# Designing a nanobody against an Oricola DUF6455 protein

The target is a DUF6455 domain-containing protein from Oricola.

Target sequence: MGILARIADRMDRQSHLMDAMMDRLEVDREALAMDTCGARLEAAARSCLMCRDSEECGRWLDGKDDTAPTFCPNIQVFELHRK

Starting nanobody, numbered sequentially along its chain: QVQLQESGGGLVQPGGSLRLSCAASGDAWAILRMGWYRQSPGKQRELVATIIFGFIMPHVYSVKGRFTISRENAKNAWYLQMNSLKPEDTGVYYCHAVTFDFEPSWGQGTQVTVSS

Modelled complex:
């Protein structure tokens, strides 16, 4: 049960980071969700779940810089669906 | 393995509402993505609503604004609230789950019929 709780905590943390990233980058969430019948969104979520740059992601989200978040494994798909 | 069972379908008049339920059993803790799909006669199955990581993506091209997906945290259950139903919403509604390790599961479907 301890391992399941840690996985659940990571999924929760990563979901908030991904949500904040999509807001900051002004991603068209409907367009992303519809891409390839949901497969693109699913792959993006999986990449974020496995991401090793969560601390850098958090720092970037806390900052006010307009720099591109090149650390993010989803940068290309987010840019593809940017409003 | 995840097993899914839909419920809540039925006959409803235009303008009415239905709430579909998707009960998950087995390894439900592993679900990364849950989606609702529908299939109308003569058409391909289409995504209606999806949820990922616990955030909501309620706006799907064909049903934007009328359908809301939600989760009951304690029950391993997901819901599709369907409001302002129209005859074109008639079809079989399926819940679909994918785990973080790539295991997909489909429910068997529940019929929704919107007719006068």
């Amino acid at each position: 049960m301890g391992i399941l709780a840690r996985i659940a905590d990571r999924m929760d943390r990563q979901s908030h980071l991904m949500d904040a990233m999509m807001d900051r980058l002004e991603v068209d969430r409907e367009a992303l969700a519809m891409d390839t019948c949901g497969a693109r969104l699913e792959a993006a979520a999986r990449s974020c779940l496995m991401c090793r740059d969560s601390e850098e992601c958090g720092r970037w989200l806390d900052g006010k810089d307009d720099t591109a978040p090149t650390f993010c494994p989803n940068i290309q798909v987010f840019e593809l669906h940017r409003k | 393995q995840v097993q899914l069972q839909e419920s809540g379908g039925g006959l409803v008049q235009p303008g009415g509402s239905l709430r579909l339920s998707c009960a998950a059993s087995g390894d439900a803790w592993a679900i990364l993505r849950m989606g609702w799909y529908r299939q109308s006669p003569g058409k391909q199955r289409e995504l209606v609503a999806t949820i990922i990581f616990g955030f909501i993506m309620p706006h799907v091209y064909s049903v934007k604004g009328r359908f809301t997906i939600s989760r009951e945290n304690a029950k391993n259950a997901w819901y599709l609230q369907m409001n302002s139903l129209k005859p074109e919403d008639t079809g079989v509604y399926y819940c679909h789950a994918v785990t973080f390790d790539f295991e997909p599961s489909w429910g068997q479907g529940t019929q929704v019929t919107v007719s006068s």

All structures and changes in binding described here come from computation, with none measured in the laboratory.

## 1. What does L32V do in the binder's CDR1?

The candidate is predicted to bind worse than the starting design. The original leucine rests against the target's helical residues A45 and R46, while the valine version cannot be placed reliably on the target. A shorter side chain may fail to reach that surface, but this is a guess. L32 stays.

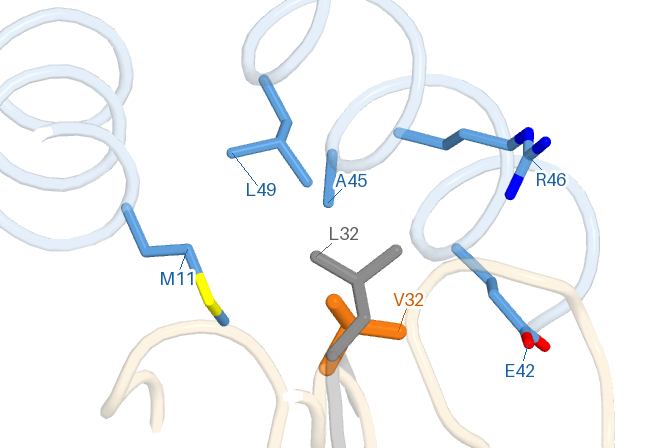
L32V near target M11, A45 and R46, with the old side chain in gray, the new one in orange and the target's residues in blue. Only one of the repeated predictions is pictured each time, with dashes for its possible hydrogen bonds; only those that persist from model to model count as bonds in the text.

## 2. How does L32Q fare at the same position?

The modelled interaction gets weaker. Leucine's contacts with target A45 and R46 again give way to an uncertain binding arrangement. Glutamine has enough length, but its polar amide may be a poor match for alanine's methyl group and the hydrocarbon stem of arginine. The starting design remains the best design so far.

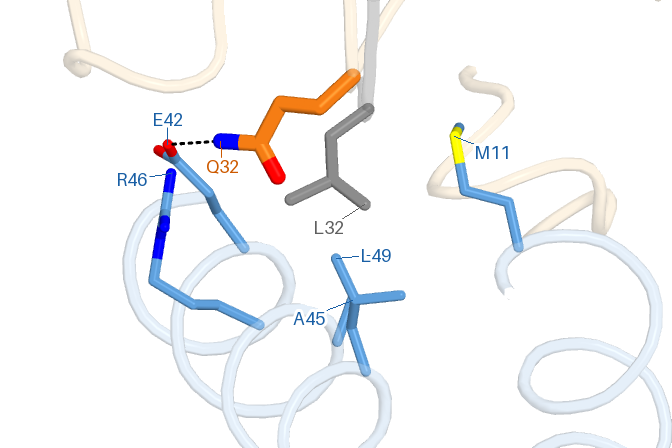
L32Q beside target M11, A45 and R46.

## 3. What follows from T99N in CDR3?

This edit is expected to hurt binding and is dropped. Binder T99 makes a backbone hydrogen bond to target R46, whereas the asparagine candidate yields no dependable model of the complex. Threonine's branched side chain might help hold the loop in shape, though the contacts alone cannot explain the result.

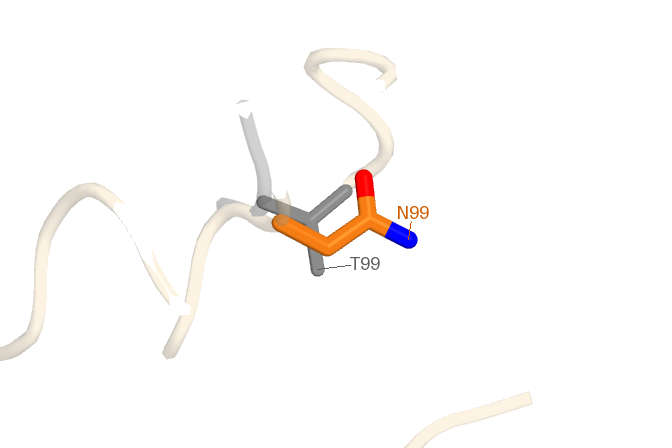
T99N, with no target residue near enough to be drawn.

## 4. What happens when G54K and P58F in CDR2 join F100I and F102D in CDR3?

Together they are predicted to improve binding, and this candidate becomes the best design so far. Binder G54 and P58 had no lasting contact with the target. Now K54 grazes target A8 and D12, and F58 lies against target R29, A33 and L41. Binder I100 keeps phenylalanine's contact with target L49 and its backbone hydrogen bond to R46.

Binder D102 still touches target R46 and adds a salt bridge to it, despite coming near the like charge of target E42. New hydrophobic contact and charge pairing could both contribute, but no single edit can take the credit.

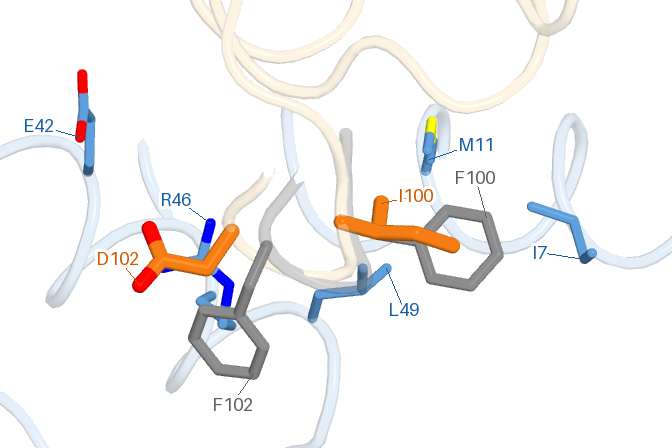
F100I and F102D with target I7, M11, E42, R46 and L49.

## 5. What does an aromatic ring do in CDR1, with L32F?

The modelled interaction gets stronger, so the edit is carried forward. Phenylalanine retains leucine's contacts with target A45 and R46 and also reaches target M11. The larger nonpolar side chain probably fills the space between these helical surfaces more completely. The binder's framework residues Y37 and L47 also come into contact with target C37.

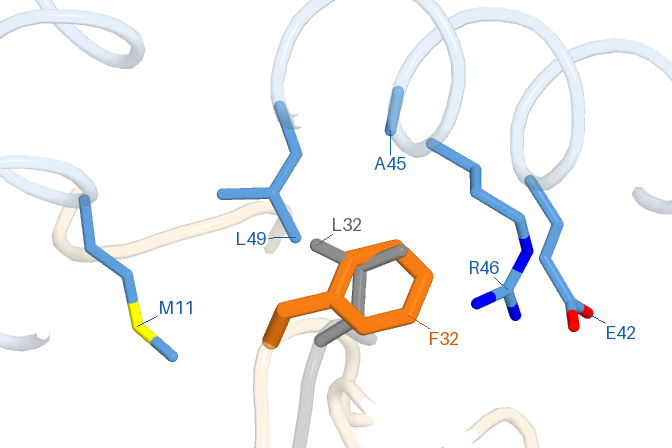
L32F among target M11, A45, R46 and L49.

## 6. How does CDR3 respond to D102T?

The candidate is predicted to bind worse, and D102 is kept. Threonine still touches target R46, but being neutral it cannot form aspartate's salt bridge. It also removes the like-charge encounter with target E42, which suggests that the attraction to R46 is worth more than that repulsion costs. Binder F32 loses touch with target M11 as well.

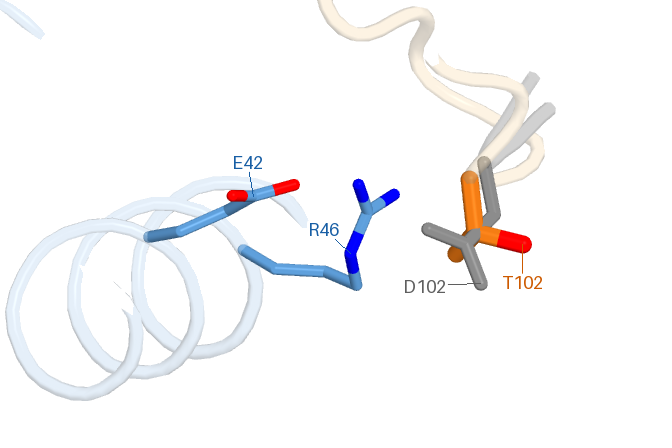
D102T next to target E42 and R46.

## 7. What comes of F32Y and R33N in CDR1 alongside F53L and F58W in CDR2?

The combination is expected to hurt binding severely, and all of it is discarded. Binder Y32 keeps phenylalanine's contacts and adds target L49. Binder N33 gives up arginine's salt bridge to target E42, while L53 trades target M11 and Q14 for M18.

Where binder F58 lay against target M22, R29, A33 and L41, tryptophan only brushes R29. Its larger ring may not fit there, but the loss cannot be assigned to one edit.

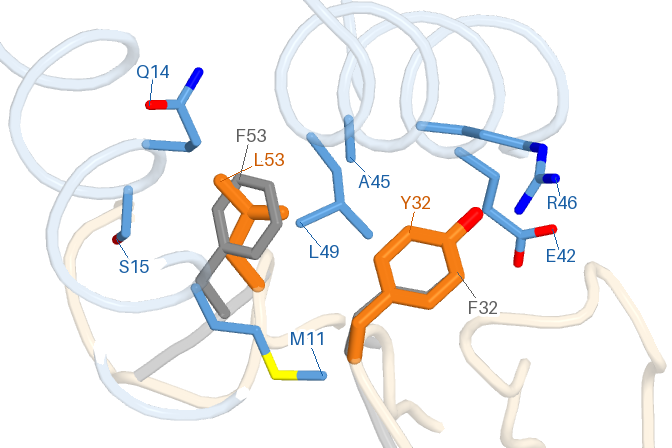
F53L and F32Y with target M11, Q14, S15, A45, R46 and L49.

## 8. Does side-chain branching matter for I56L in CDR2?

It seems to: the edit is predicted to improve binding and joins the best design so far. Isoleucine and leucine touch the same target residues, S15, M18, D19 and M22, so the contacts offer little explanation. Moving the branch away from the backbone may let the loop settle differently. In keeping with that, binder K54 gains a backbone hydrogen bond to target S15 and loses a salt bridge to target D12.

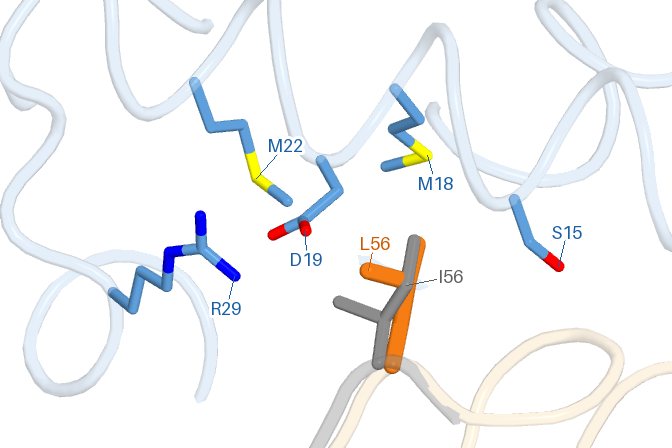
I56L against target S15, M18, D19 and M22.

## 9. What happens when K54G restores the original CDR2 glycine?

The modelled interaction gets much weaker, so lysine stays. Binder K54 touches target D12 and makes a backbone hydrogen bond to target S15, while the glycine candidate has no trustworthy placement. Glycine removes the positive charge near D12 and may loosen the loop. The starting design did dock with glycine here, so the effect may depend on the edits made since.

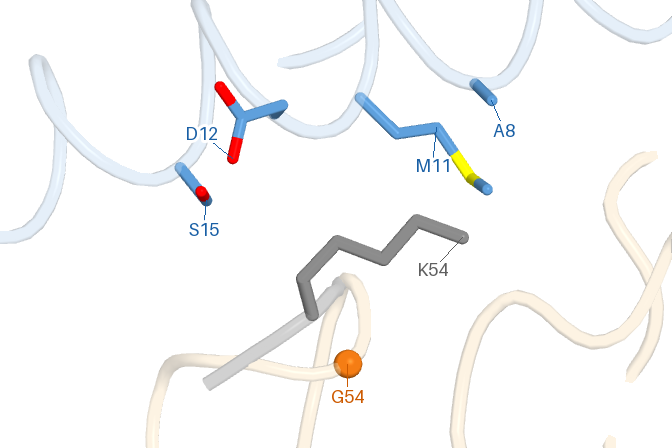
K54G near target A8, M11, D12 and S15.

## 10. How does F53L in CDR2 behave on its own?

Binding is predicted to be worse, and the edit is left out. Binder F53 spans target M11, Q14, S15, A45 and L49. Leucine keeps most of these and adds a backbone hydrogen bond to S15, but no longer reaches Q14. Binder F32 also slips away from target M11. The broad ring probably fills this hydrophobic site better than leucine does.

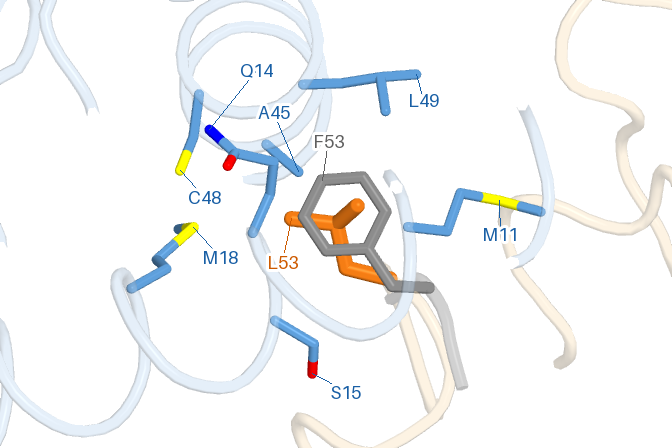
F53L surrounded by target M11, Q14, S15, A45 and L49.

## 11. What is the effect of D102Y in CDR3?

It is predicted to impair binding greatly, so aspartate remains. Tyrosine touches target R46, but the salt bridge disappears, as does the contact between binder F32 and target M11. Both a small and a large neutral replacement have now scored below aspartate, which points to negative charge as the useful feature. Tyrosine's bulk may add to the cost.

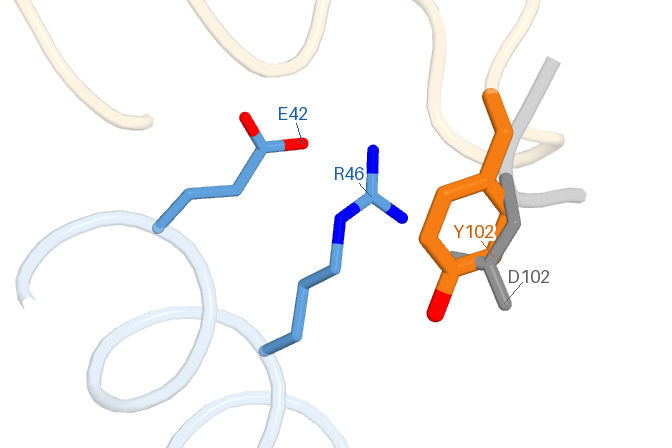
D102Y beside target E42 and R46.

## 12. How does CDR2 take a positive charge, with F58K?

This candidate is predicted to bind far worse and is set aside. Phenylalanine's contacts with target M22, R29, A33 and L41 vanish, and lysine finds no consistent partner. A charged amine is probably unsuited to this largely hydrophobic patch, especially beside the positive R29. Binder I52 also loses its contact with target A45.

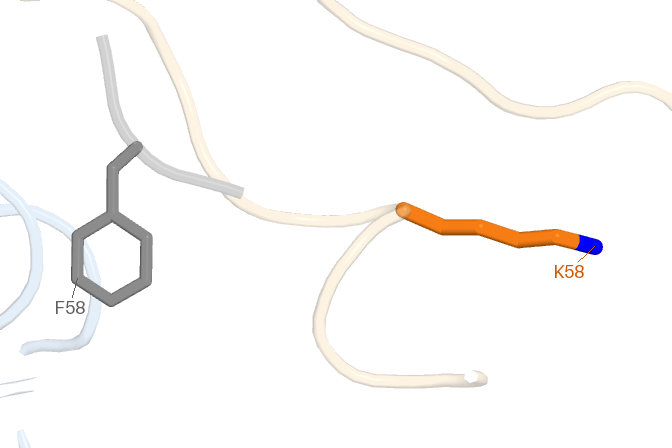
F58K, with the old binder laid onto the new pose and no target residue close enough to be drawn.

## 13. What does a small polar residue do in CDR1, with R33S?

The edit is expected to help binding, and the candidate becomes the best design so far. Arginine formed a salt bridge with target E42, whereas serine makes no persistent target contact. Elsewhere, binder Y61 gains contact with target A31. These changes do not readily explain the result. Perhaps accommodating the long, flexible arginine cost more than its salt bridge returned.

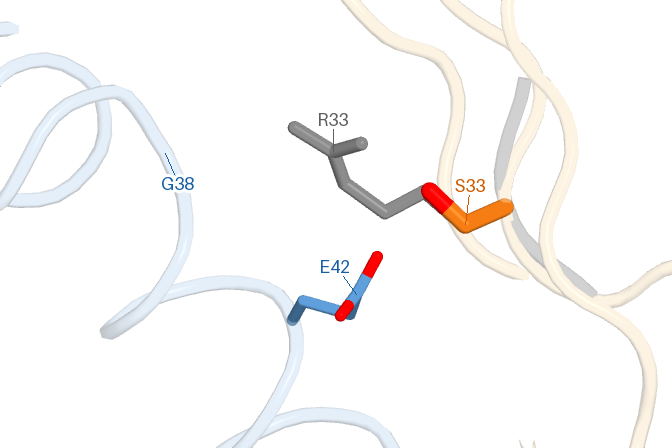
R33S near target G38 and E42.

## 14. What about an acidic residue in CDR1, with A30D?

The modelled interaction gets weaker, and alanine is retained. Binder A30 only skims target M11, and aspartate has no regular contact at all. A charge may be unwelcome near that nonpolar surface, but so small a contact change leaves the cause unclear.

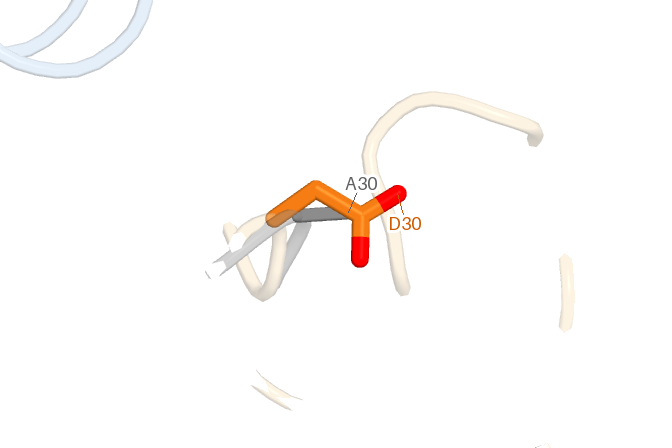
A30D, with no target residue within drawing range.

## 15. What does reversing a CDR2 charge with K54D do?

It is expected to hurt binding badly, so K54 stays. Lysine's contact with target D12 and its backbone hydrogen bond to target S15 are gone, and the new aspartate sits close to the negative D12. Repulsion is a plausible cause, and binder F32 and Y37 also lose their respective links to target M11 and C37.

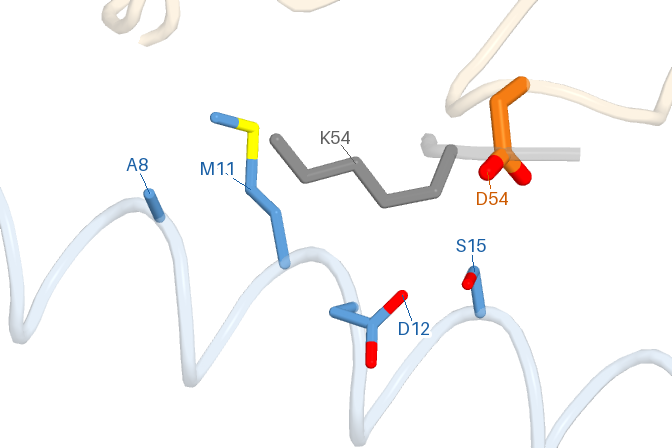
K54D with target A8, M11, D12 and S15.

## 16. What happens when F55G removes a CDR2 side chain?

Predicted binding is about the same, and the best design so far keeps F55. The ring lies along target S15, H16 and D19, while glycine makes only slight contact with S15. Those partners are polar, so a hydrophobic ring may gain little from them. The backbone hydrogen bond from binder K54 to target S15 is lost, while binder I100 gains one to target R46.

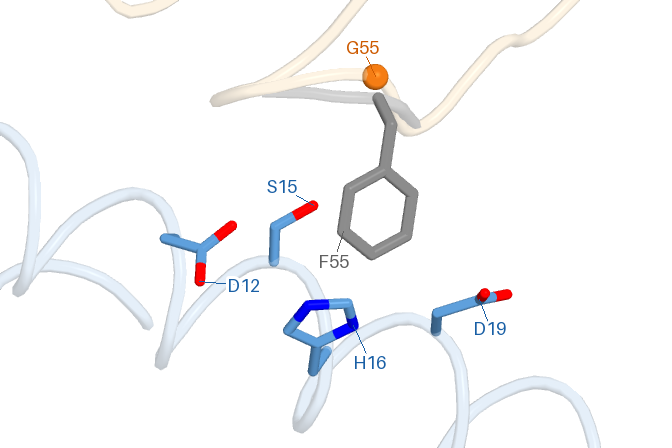
F55G alongside target S15, H16 and D19.

## 17. How do W29V and A30H in CDR1, L56H in CDR2 and V98R in CDR3 work together?

The modelled interaction gets far weaker, and none of these edits is kept. The binder shifts on the target. Its V29 keeps tryptophan's contact with target L4 but loses I7, and H30 grazes target I7 in place of M11. Binder R98 only brushes target E42 and R46, where valine sat against E42.

Binder H56 loses leucine's whole footprint on target S15, M18, D19 and M22. Reduced hydrophobic contact is a likely contributor, though the edits' separate effects are unknown.

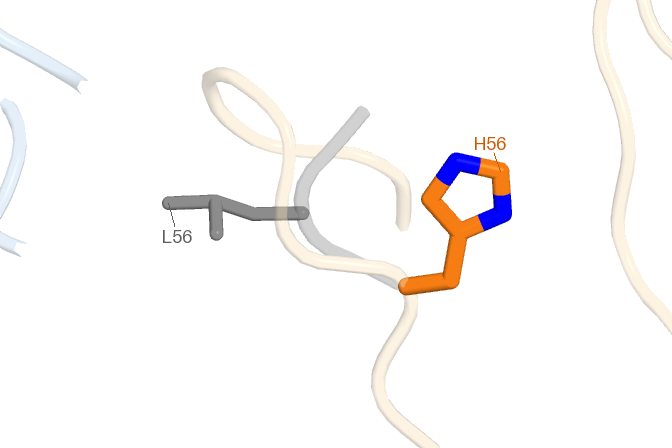
L56H, with the old binder superimposed on the new pose and no target residue near enough to be drawn.

## 18. What does F55S do in CDR2?

The modelled interaction is essentially unchanged, and phenylalanine stays. Like glycine, serine gives up the ring's contacts with target H16 and D19 and only skims S15. Binder K54 again loses its backbone hydrogen bond to target S15. Neither that bond nor the ring appears essential.

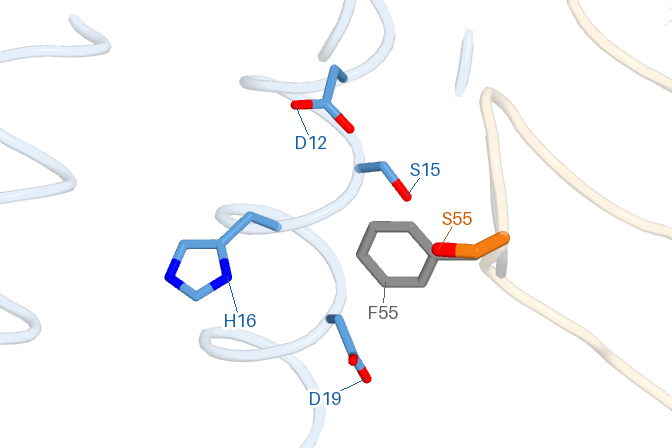
F55S beside target S15, H16 and D19.

## 19. How does a proline in CDR2 fare, with H59P?

The edit is predicted to impair binding and is not adopted. Histidine and proline both make only glancing contact with target E30. However, binder Y61 loses its hydrogen bond to target D28 and its contact with target A31, and binder D102 loses its salt bridge to target R46. Proline restricts the backbone, which may displace nearby residues and alter how the whole binder sits.

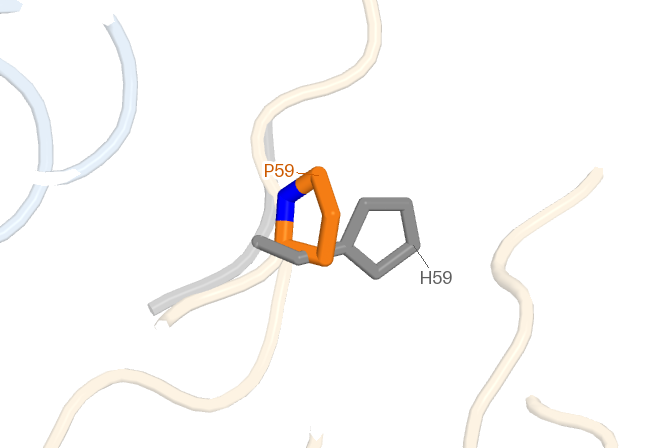
H59P, with no target residue close enough to be shown.

## What does this target want from a binder?

The best design overall is candidate 13, carrying L32F, R33S, G54K, I56L, P58F, F100I and F102D. It is predicted to bind far better than the starting design, and its interface is modelled with confidence.

Final sequence: QVQLQESGGGLVQPGGSLRLSCAASGDAWAIFSMGWYRQSPGKQRELVATIIFKFLMFHVYSVKGRFTISRENAKNAWYLQMNSLKPEDTGVYYCHAVTIDDEPSWGQGTQVTVSS

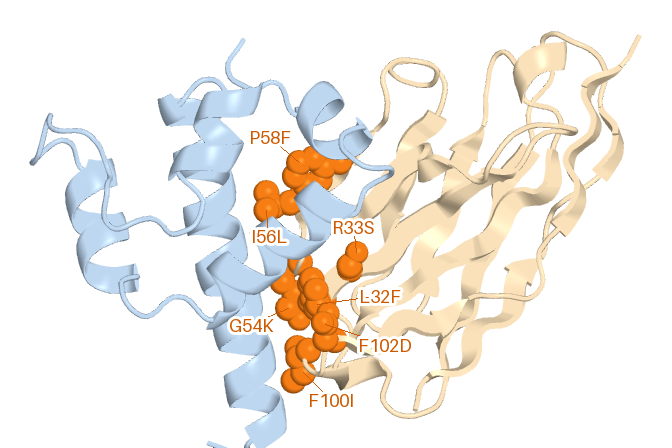
The whole final complex, with the target in pale blue, the binder in pale orange and side chains that differ from the start as orange spheres.

The predictions favor well-fitted hydrophobic side chains against the target's helices. They prefer phenylalanine at binder positions 32 and 53, around target M11 and A45, and at 58, against target M22, R29, A33 and L41. Leucine suits binder position 56, beside target M18 and M22. Binder W29, I52, V98 and I100 add further nonpolar contact, and framework residues Y37, L47, V60, Y61 and K64 meet the target between D28 and C37, although none of these was tested by a single edit.

Charge is favored in particular places: lysine at binder position 54 near target D12, and aspartate at 102 paired with target R46. Yet serine is preferred at binder position 33 over an arginine that forms a salt bridge, and position 55 tolerates losing its ring, so a contact need not bring a predicted gain.

On the binder, the predictions argue against smaller or polar residues at 32, leucine at 53, glycine or an acid at 54, lysine at 58 and neutral residues at 102. They also discourage aspartate at 30, proline at 59 and asparagine at 99, for less certain reasons.